Target: cyclic nucleotide-binding domain-containing protein from Alphaproteobacteria

Target sequence: MESELVKVSQELQGLFLQLGVPRSFPKRHTLLHAGDVSQHAYFVETGCIRLWHNHGGTDVSVKFFLPGELCASLQSMHNEEPSKYELETITPCVVRILKRSELEREAEASPGLRAYFASIMVHCLVDYQDLFVDRIAKTPEDRYRALIEEDPAVLDMVPLHFIASYLGVTPVSLSRIRRKTHLS

Starting minibinder: MEEPIRIVKQFIKNSEERLKKFKESGGKIVKDGPDYIVTYDDLVEIHEDFISFLKSLLKELEQ

Predicted starting complex, target first:
Amino acid sequence: MESELVKVSQELQGLFLQLGVPRSFPKRHTLLHAGDVSQHAYFVETGCIRLWHNHGGTDVSVKFFLPGELCASLQSMHNEEPSKYELETITPCVVRILKRSELEREAEASPGLRAYFASIMVHCLVDYQDLFVDRIAKTPEDRYRALIEEDPAVLDMVPLHFIASYLGVTPVSLSRIRRKTHLS
Amino acid sequence: MEEPIRIVKQFIKNSEERLKKFKESGGKIVKDGPDYIVTYDDLVEIHEDFISFLKSLLKELEQ
């Protein structure tokens, strides 16, 4: 069961590596504007991309995508609806790009692949669980400790002001959290 | 197809229960204040959008 989920993720990554169009982007490049319908998915080879939302003028970082990860606005691409979120490079990035239409074509080529895409969607929802549940179940300090323990690469690659945005706190508060956690 | 539908139904139920608890507590776990740039209202809205997405996905899977 766990092996099957890993195999599904690896098959999708393979599709991007085989069929995806390689592209390079500078940092601070918008891949998807809020309000646009997502037409592309990305496999991150190098660099970091964030999914974020401007809520009432407040920058809210929802998720970071690191090398080896699949990146999209899932709701927008799946439902063909305007995205509530933006995708932005926060470092220089190299990615592989597949169009929605190409993903649909591959899904239609095999009945097994259709069930496979349903499993991919469920897998992505498992990945999203912490993004939404933890924000209402854990303090920013607890979420910062989780980054140290579970995703130290995020702390290495992502500038601190985006970490603060992700935690929902000011940079000053992040400094306090870091001091407490690291025993400065 | 039954397994993805079951999982999505469980996610919806769990997400609704946790949002309900968050509202009942008045958001005490994550606090509004000058040090916090994401408010109680922001968190409710973001989470409600996620639940709405899950329900839309479930509707399509059941067709």

All structures and binding effects described here were computed, and none was measured.

## Mutant 1: F22L/I29L/D35A

The substitutions fell at binder Phe22 in helix 1, Ile29 in helix 2 and Asp35 in a loop. Their contacts were unknown because the starting design could not be placed reliably on the target. The mutant came out behind in the prediction, so the start remained the reference. It too lacked a reliable placement, leaving the result unexplained.

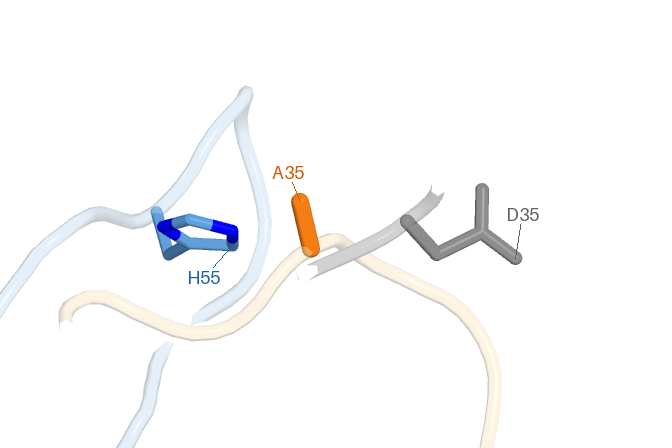
D35A near target His55, with the old binder laid onto the new pose (old side chain gray, new one orange, target residues blue). Only one of the repeated predictions is pictured each time, with dashes for its possible hydrogen bonds; some don't hold up in repeat predictions, and the text doesn't count them.

## Mutant 2: I46V

I46V shortened binder Ile46 in helix 3, whose partners were likewise unknown. The prediction put this mutant behind the reference. Its position on the target stayed uncertain, so no contact could account for the difference.

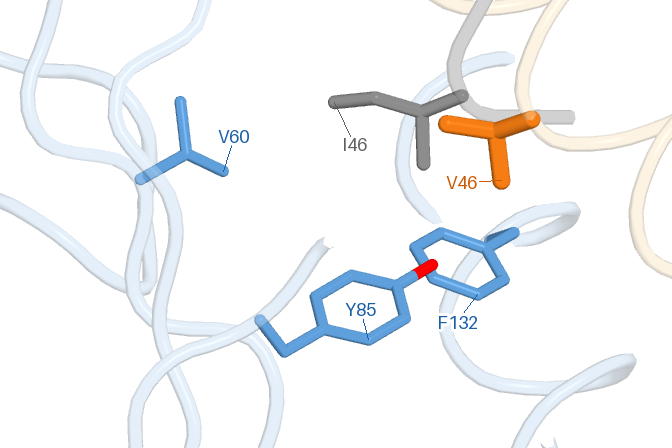
I46V with target Val60, Tyr85 and Phe132.

## Mutant 3: D42E/L57Y/E60Y

Binder Asp42, Leu57 and Glu60, all in helix 3 and without assignable contacts, were replaced together. The mutant came out far ahead in the prediction and became the reference. A defined pose appeared: Glu42 lay against target His55, Tyr57 against target His78, Met121 and Leu125, and Tyr60 against that same His78. The rings probably covered a partly hydrophobic patch while glutamate added reach, but this comparison could not divide the credit.

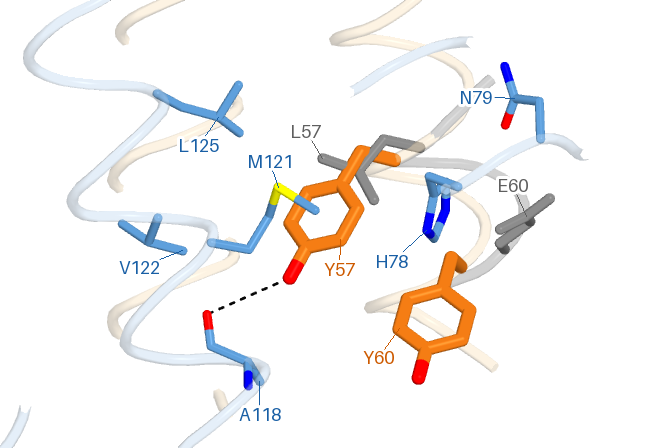
L57Y/E60Y with target His78, Met121, Leu125 and their neighbours.

## Mutant 4: D35K/F50Y/F53V

Binder loop residue Asp35 had a salt bridge to target Arg176, a contact with Ser173 and a backbone hydrogen bond to Thr170. In helix 3, Phe50 rested on target Tyr128, Gln129 and Phe132, and Phe53 on target Leu74, Gln75, His78 and Leu125. Replacing all three left the mutant far behind in the prediction. It had no dependable pose, perhaps through charge repulsion at 35, a buried hydroxyl at 50 or lost bulk at 53.

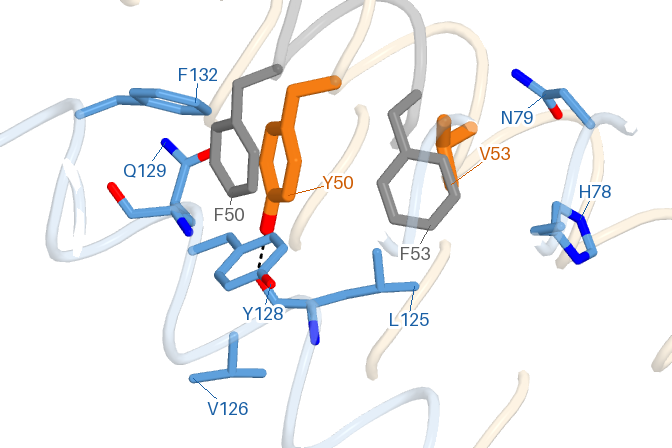
F50Y/F53V with target His78, Leu125, Tyr128, Gln129 and Phe132.

## Mutant 5: F53Y

F53Y added a hydroxyl to the helix 3 ring that touched target Leu74, Gln75, His78 and Leu125. This mutant came out far behind the reference in the prediction and could no longer be placed with confidence. The site probably had neither room nor a hydrogen-bond partner for the hydroxyl.

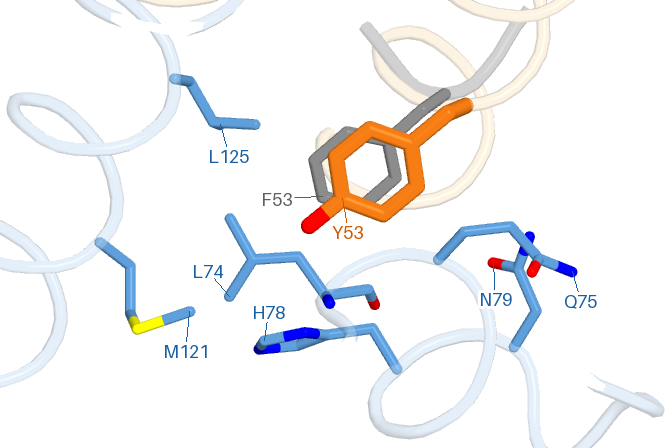
F53Y among target Leu74, Gln75, His78 and Leu125.

## Mutant 6: N14L/H47D/F50V

Binder Asn14 in helix 1 grazed target Gln129 and Val133. In helix 3, His47 touched target Phe132, Val133 and Ile136 and hydrogen-bonded to the Phe132 backbone, while Phe50 covered target Tyr128, Gln129 and Phe132. In the prediction, the mutant fell far behind. No clear pose remained, possibly because a carboxylate and a small valine suited this largely nonpolar surface poorly.

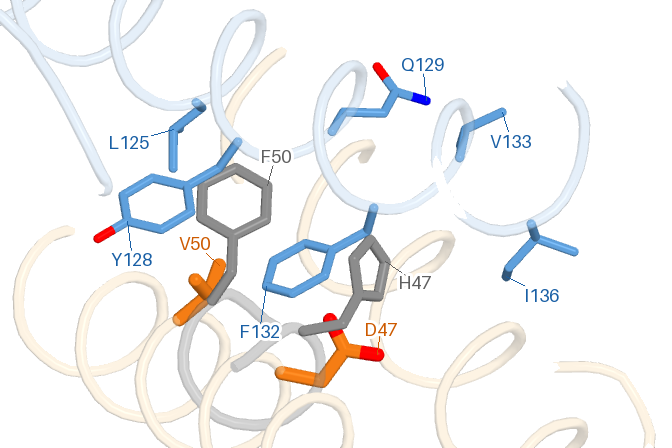
H47D/F50V with target Tyr128, Gln129, Phe132, Val133 and Ile136.

## Mutant 7: G33N

G33N replaced a binder loop glycine that had no consistent target contact. The prediction placed the mutant far ahead, making it the reference. Asn33 only brushed target Thr139. Elsewhere, binder Asn14 gained a hydrogen bond to target Gln129, and binder Ile29 met target Ile136 and Lys138. Binder Leu19 and Val30 left target Ile136, and binder Asp32 left target Pro140. Asparagine is less flexible than glycine and may have reshaped the loop, reseating the binder.

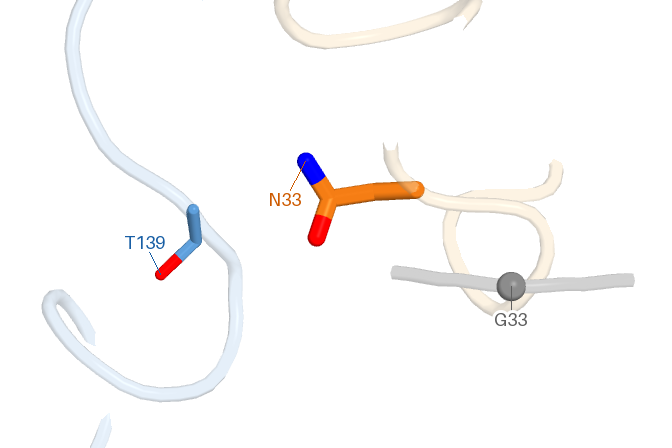
G33N beside target Thr139.

## Mutant 8: Y36E

Binder loop residue Tyr36 hydrogen-bonded to the backbone of target Arg135 and lay against Pro140 and Gly168. With glutamate there, the design came out far behind in the prediction. Glu36 kept target Pro140 and formed a salt bridge with Arg143, but several other contacts disappeared, including binder Ile37 with target Thr170. The charge pair apparently could not replace the ring and its hydrogen bond.

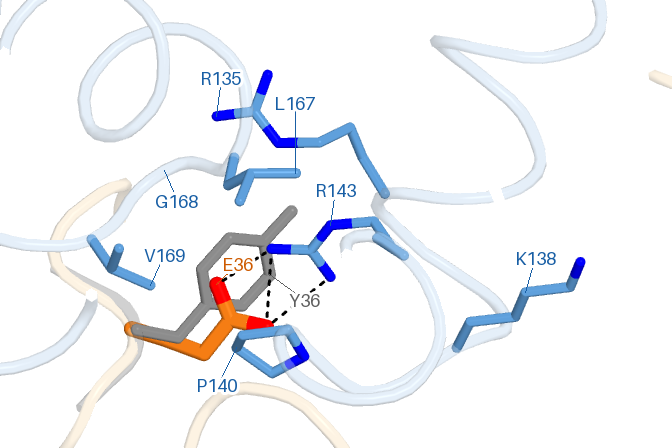
Y36E with target Arg135, Pro140, Arg143 and Gly168.

## Mutant 9: F11W/I46H/F53R

Binder Phe11 in helix 1 contacted target Leu125, Val126 and Gln129. In helix 3, Ile46 met target His53, Tyr85 and Phe132, and Phe53 occupied the site around target Leu74 and Leu125. The combination ended far behind in the prediction, without a trustworthy pose. Burying arginine was a plausible cost, as were extra bulk at 11 and polarity at 46.

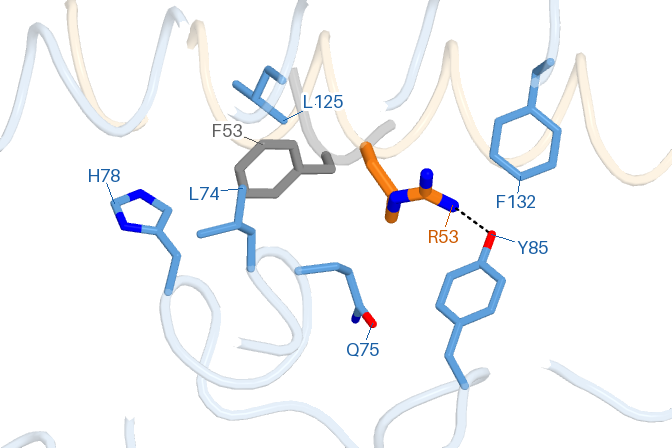
F53R with target Leu74, Gln75, His78 and Leu125.

## Mutant 10: F22L/D35R/D49P

Binder Phe22 in helix 1 touched target Ile136. Asp35 in the binder loop paired with target Arg176 and hydrogen-bonded to Ser173, while Asp49 in helix 3 paired with target Lys84. The prediction left this mutant far behind the reference. Its placement was unresolved, but both acidic partners were gone, and proline may have distorted helix 3.

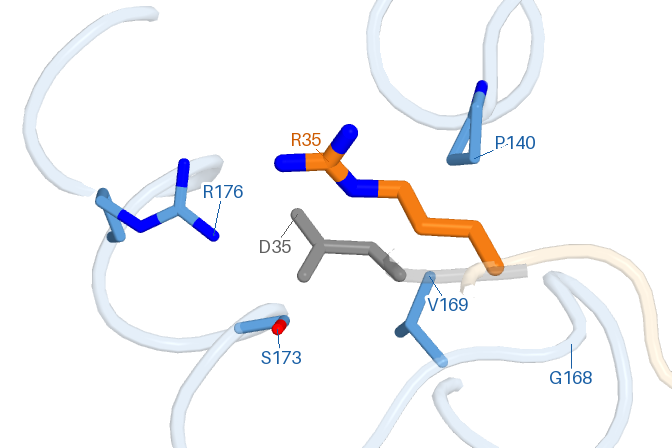
D35R near target Ser173 and Arg176.

## Mutant 11: I29L/E42D/F53L

Binder Ile29 in helix 2 touched target Ile136, Lys138 and Thr139. In helix 3, Glu42 reached target His53, His55 and Arg135, and Phe53 met target Leu74, Gln75, His78 and Leu125. The mutant came out far behind in the prediction. Both leucines kept the old partners, with Leu29 adding target Ala137, whereas Asp42 retained only target His55. Shorter reach at 42 and looser filling at 53 may both have contributed.

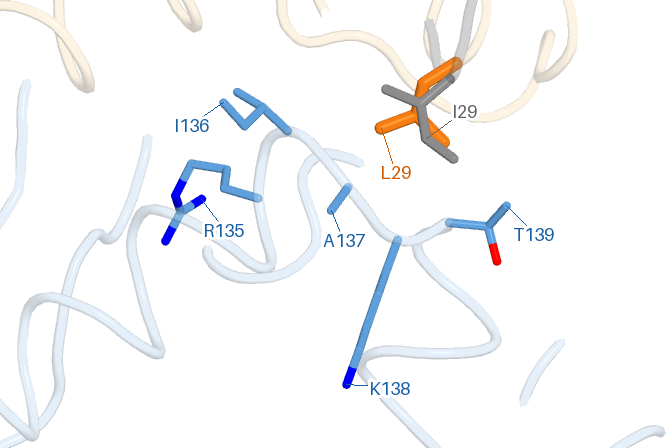
I29L with target Ile136, Ala137, Lys138 and Thr139.

## Mutant 12: E42D

E42D alone shortened the helix 3 glutamate that hydrogen-bonded to target His53, touched His55 and formed a salt bridge with Arg135. This put the design behind in the prediction, though by less than mutant 11. Asp42 hydrogen-bonded to target His55 but lost the other partners, suggesting that glutamate's extra methylene was needed to reach them.

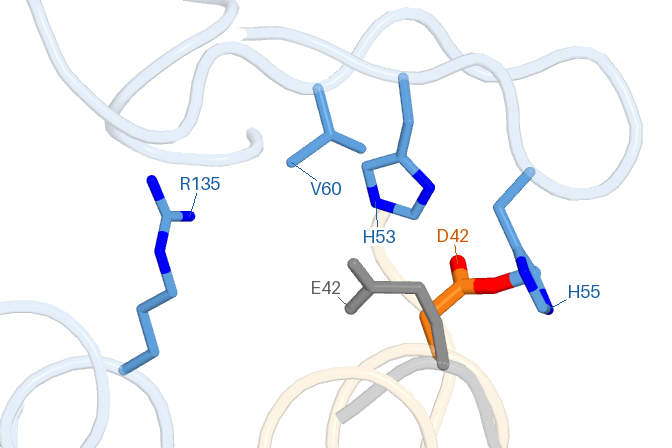
E42D with target His53, His55, Val60 and Arg135.

## Mutant 13: I29Y/E42D/F50L

E42D was combined with substitutions at binder Ile29, which lay on target Ile136, Lys138 and Thr139, and binder Phe50, which lay on target Tyr128, Gln129 and Phe132. The mutant landed far behind in the prediction. Tyr29 only skimmed target Ile136 and Ala137, Asp42 again held just His55, and Leu50 lost target Tyr128. Poorer packing probably compounded the cost of the shorter acid.

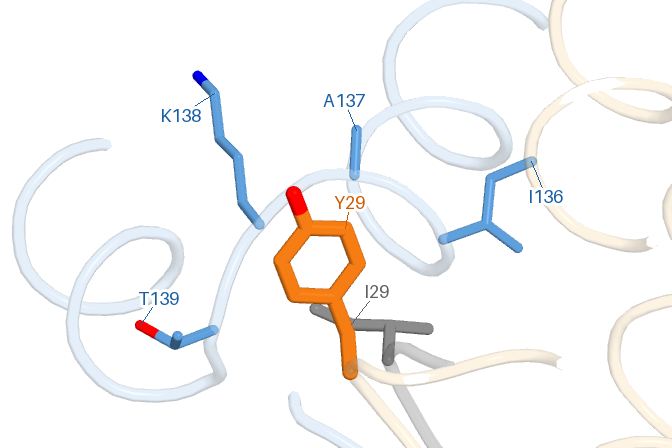
I29Y with target Ile136, Ala137, Lys138 and Thr139.

## Mutant 14: D35I/H47W/F50S

Binder Asp35 tied the loop to target Ser173 and Arg176, while His47 and Phe50 in helix 3 both pressed on target Phe132. Substituting them put the mutant far behind in the prediction, with no credible pose. The missing salt bridge, crowding at 47 or a cavity at 50 could each have been responsible.

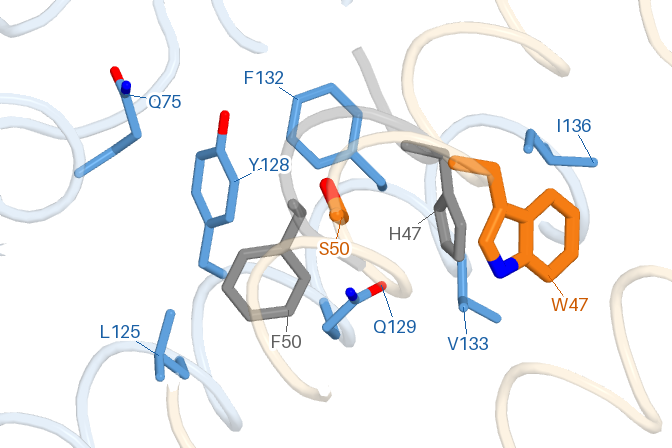
H47W/F50S with target Tyr128, Gln129, Phe132, Val133 and Ile136.

## Mutant 15: F11L

Binder Phe11 in helix 1 sat against target Leu125, Val126 and Gln129, and its backbone hydrogen-bonded to that glutamine. The leucine version came out ahead in the prediction and became the reference. Leu11 kept all these contacts. Binder Glu42, Phe50 and Phe53 gained target Val60, Leu125 and Asn79, respectively, although some contacts were lost, including binder His47's hydrogen bond. The smaller side chain may have let helix 3 settle more snugly.

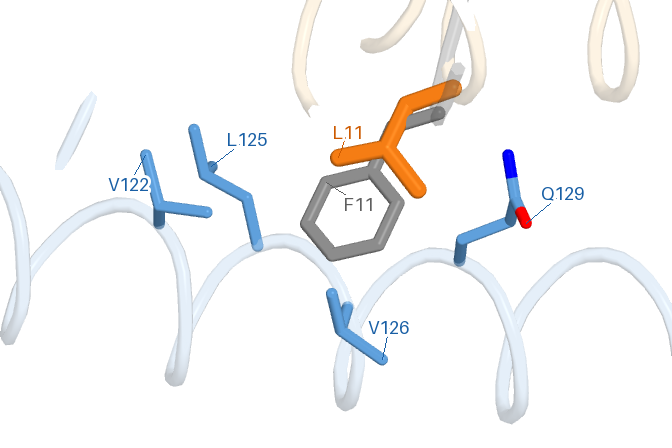
F11L with target Val122, Leu125, Val126 and Gln129.

## Mutant 16: F22Y/Y57F/Y60E

Binder Phe22 in helix 1 touched target Ile136. In helix 3, Tyr57 met target His78, Met121 and Leu125, and Tyr60 lay on target His78 and hydrogen-bonded to Arg114. The prediction placed the mutant behind the reference. Tyr22 and Phe57 kept the old partners, but Glu60 made only a hydrogen bond to target His78, and binder Glu42 lost target His53. Removing the ring at 60 was a possible cause, though it was not tested alone.

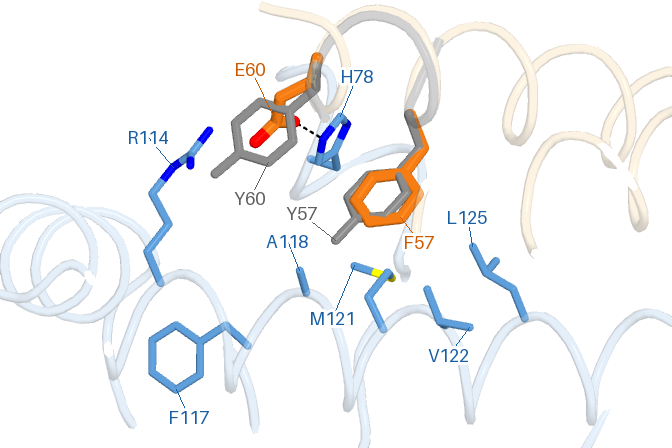
Y57F/Y60E with target His78, Arg114, Met121 and Leu125.

## Mutant 17: Y36N

Y36N replaced the binder loop tyrosine that engaged target Pro140, Gly168 and the Arg135 backbone. The mutant came out behind in the prediction. Asn36 touched only target Pro140, and binder Ile29 and Ile37 lost target Ile136 and Thr170, respectively. As with Y36E, the tyrosine seemed to help seat the surrounding segment.

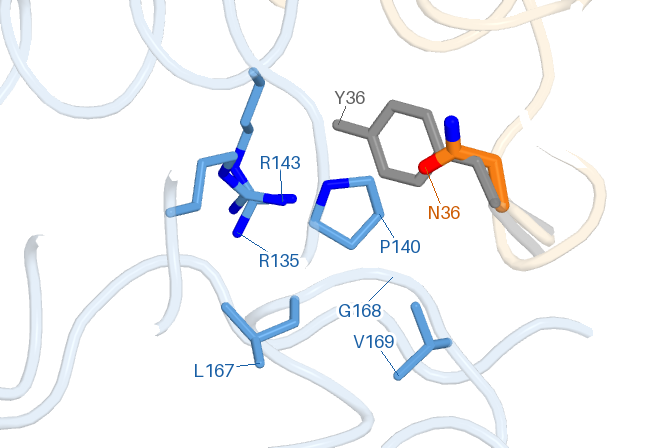
Y36N with target Arg135, Pro140 and Gly168.

## What the predictions favored

Mutant 15 was the best design overall. It carried F11L/G33N/D42E/L57Y/E60Y and came out far ahead of the start in the prediction, with a confidently modelled interface.

Final sequence: MEEPIRIVKQLIKNSEERLKKFKESGGKIVKDNPDYIVTYDELVEIHEDFISFLKSYLKYLEQ

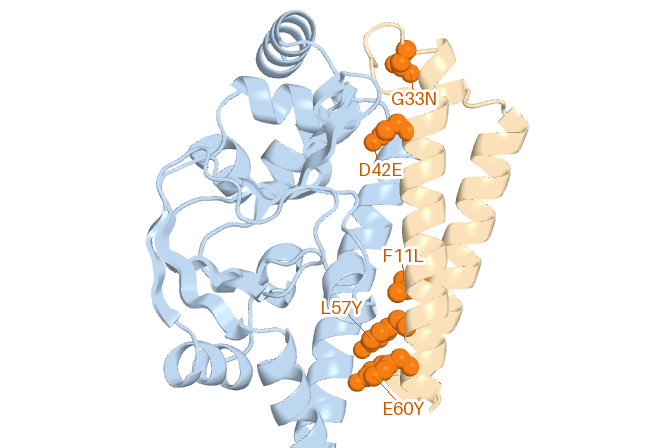
The whole final complex, with the target pale blue, the binder pale orange and side chains that differ from the start as orange spheres.

Binder helix 3 carried much of the modelled interface. The predictions favored Phe53 against target Leu74, His78 and Leu125, isoleucine over valine at binder position 46, and a glutamate at 42 long enough to reach target His53 and Arg135. Binder His47 and Phe50 against target Phe132, and binder Tyr57 and Tyr60 against target His78, were also favored, but only on evidence from combined substitutions.

In helix 1, leucine at 11 suited target Leu125 and Val126 better than phenylalanine did. In the binder loop, the predictions favored asparagine over glycine at 33 and tyrosine at 36. Binder Asp35 and Asp49 complemented target Arg176 and Lys84, although neither was varied alone.

The clearest things to avoid were a hydroxyl on the binder's ring at 53, a shorter acid at 42, and glutamate or asparagine at 36. Less certainly, the predictions also disfavored charged or undersized residues on the nonpolar face of helix 3, proline within that helix, and positive charge at 35.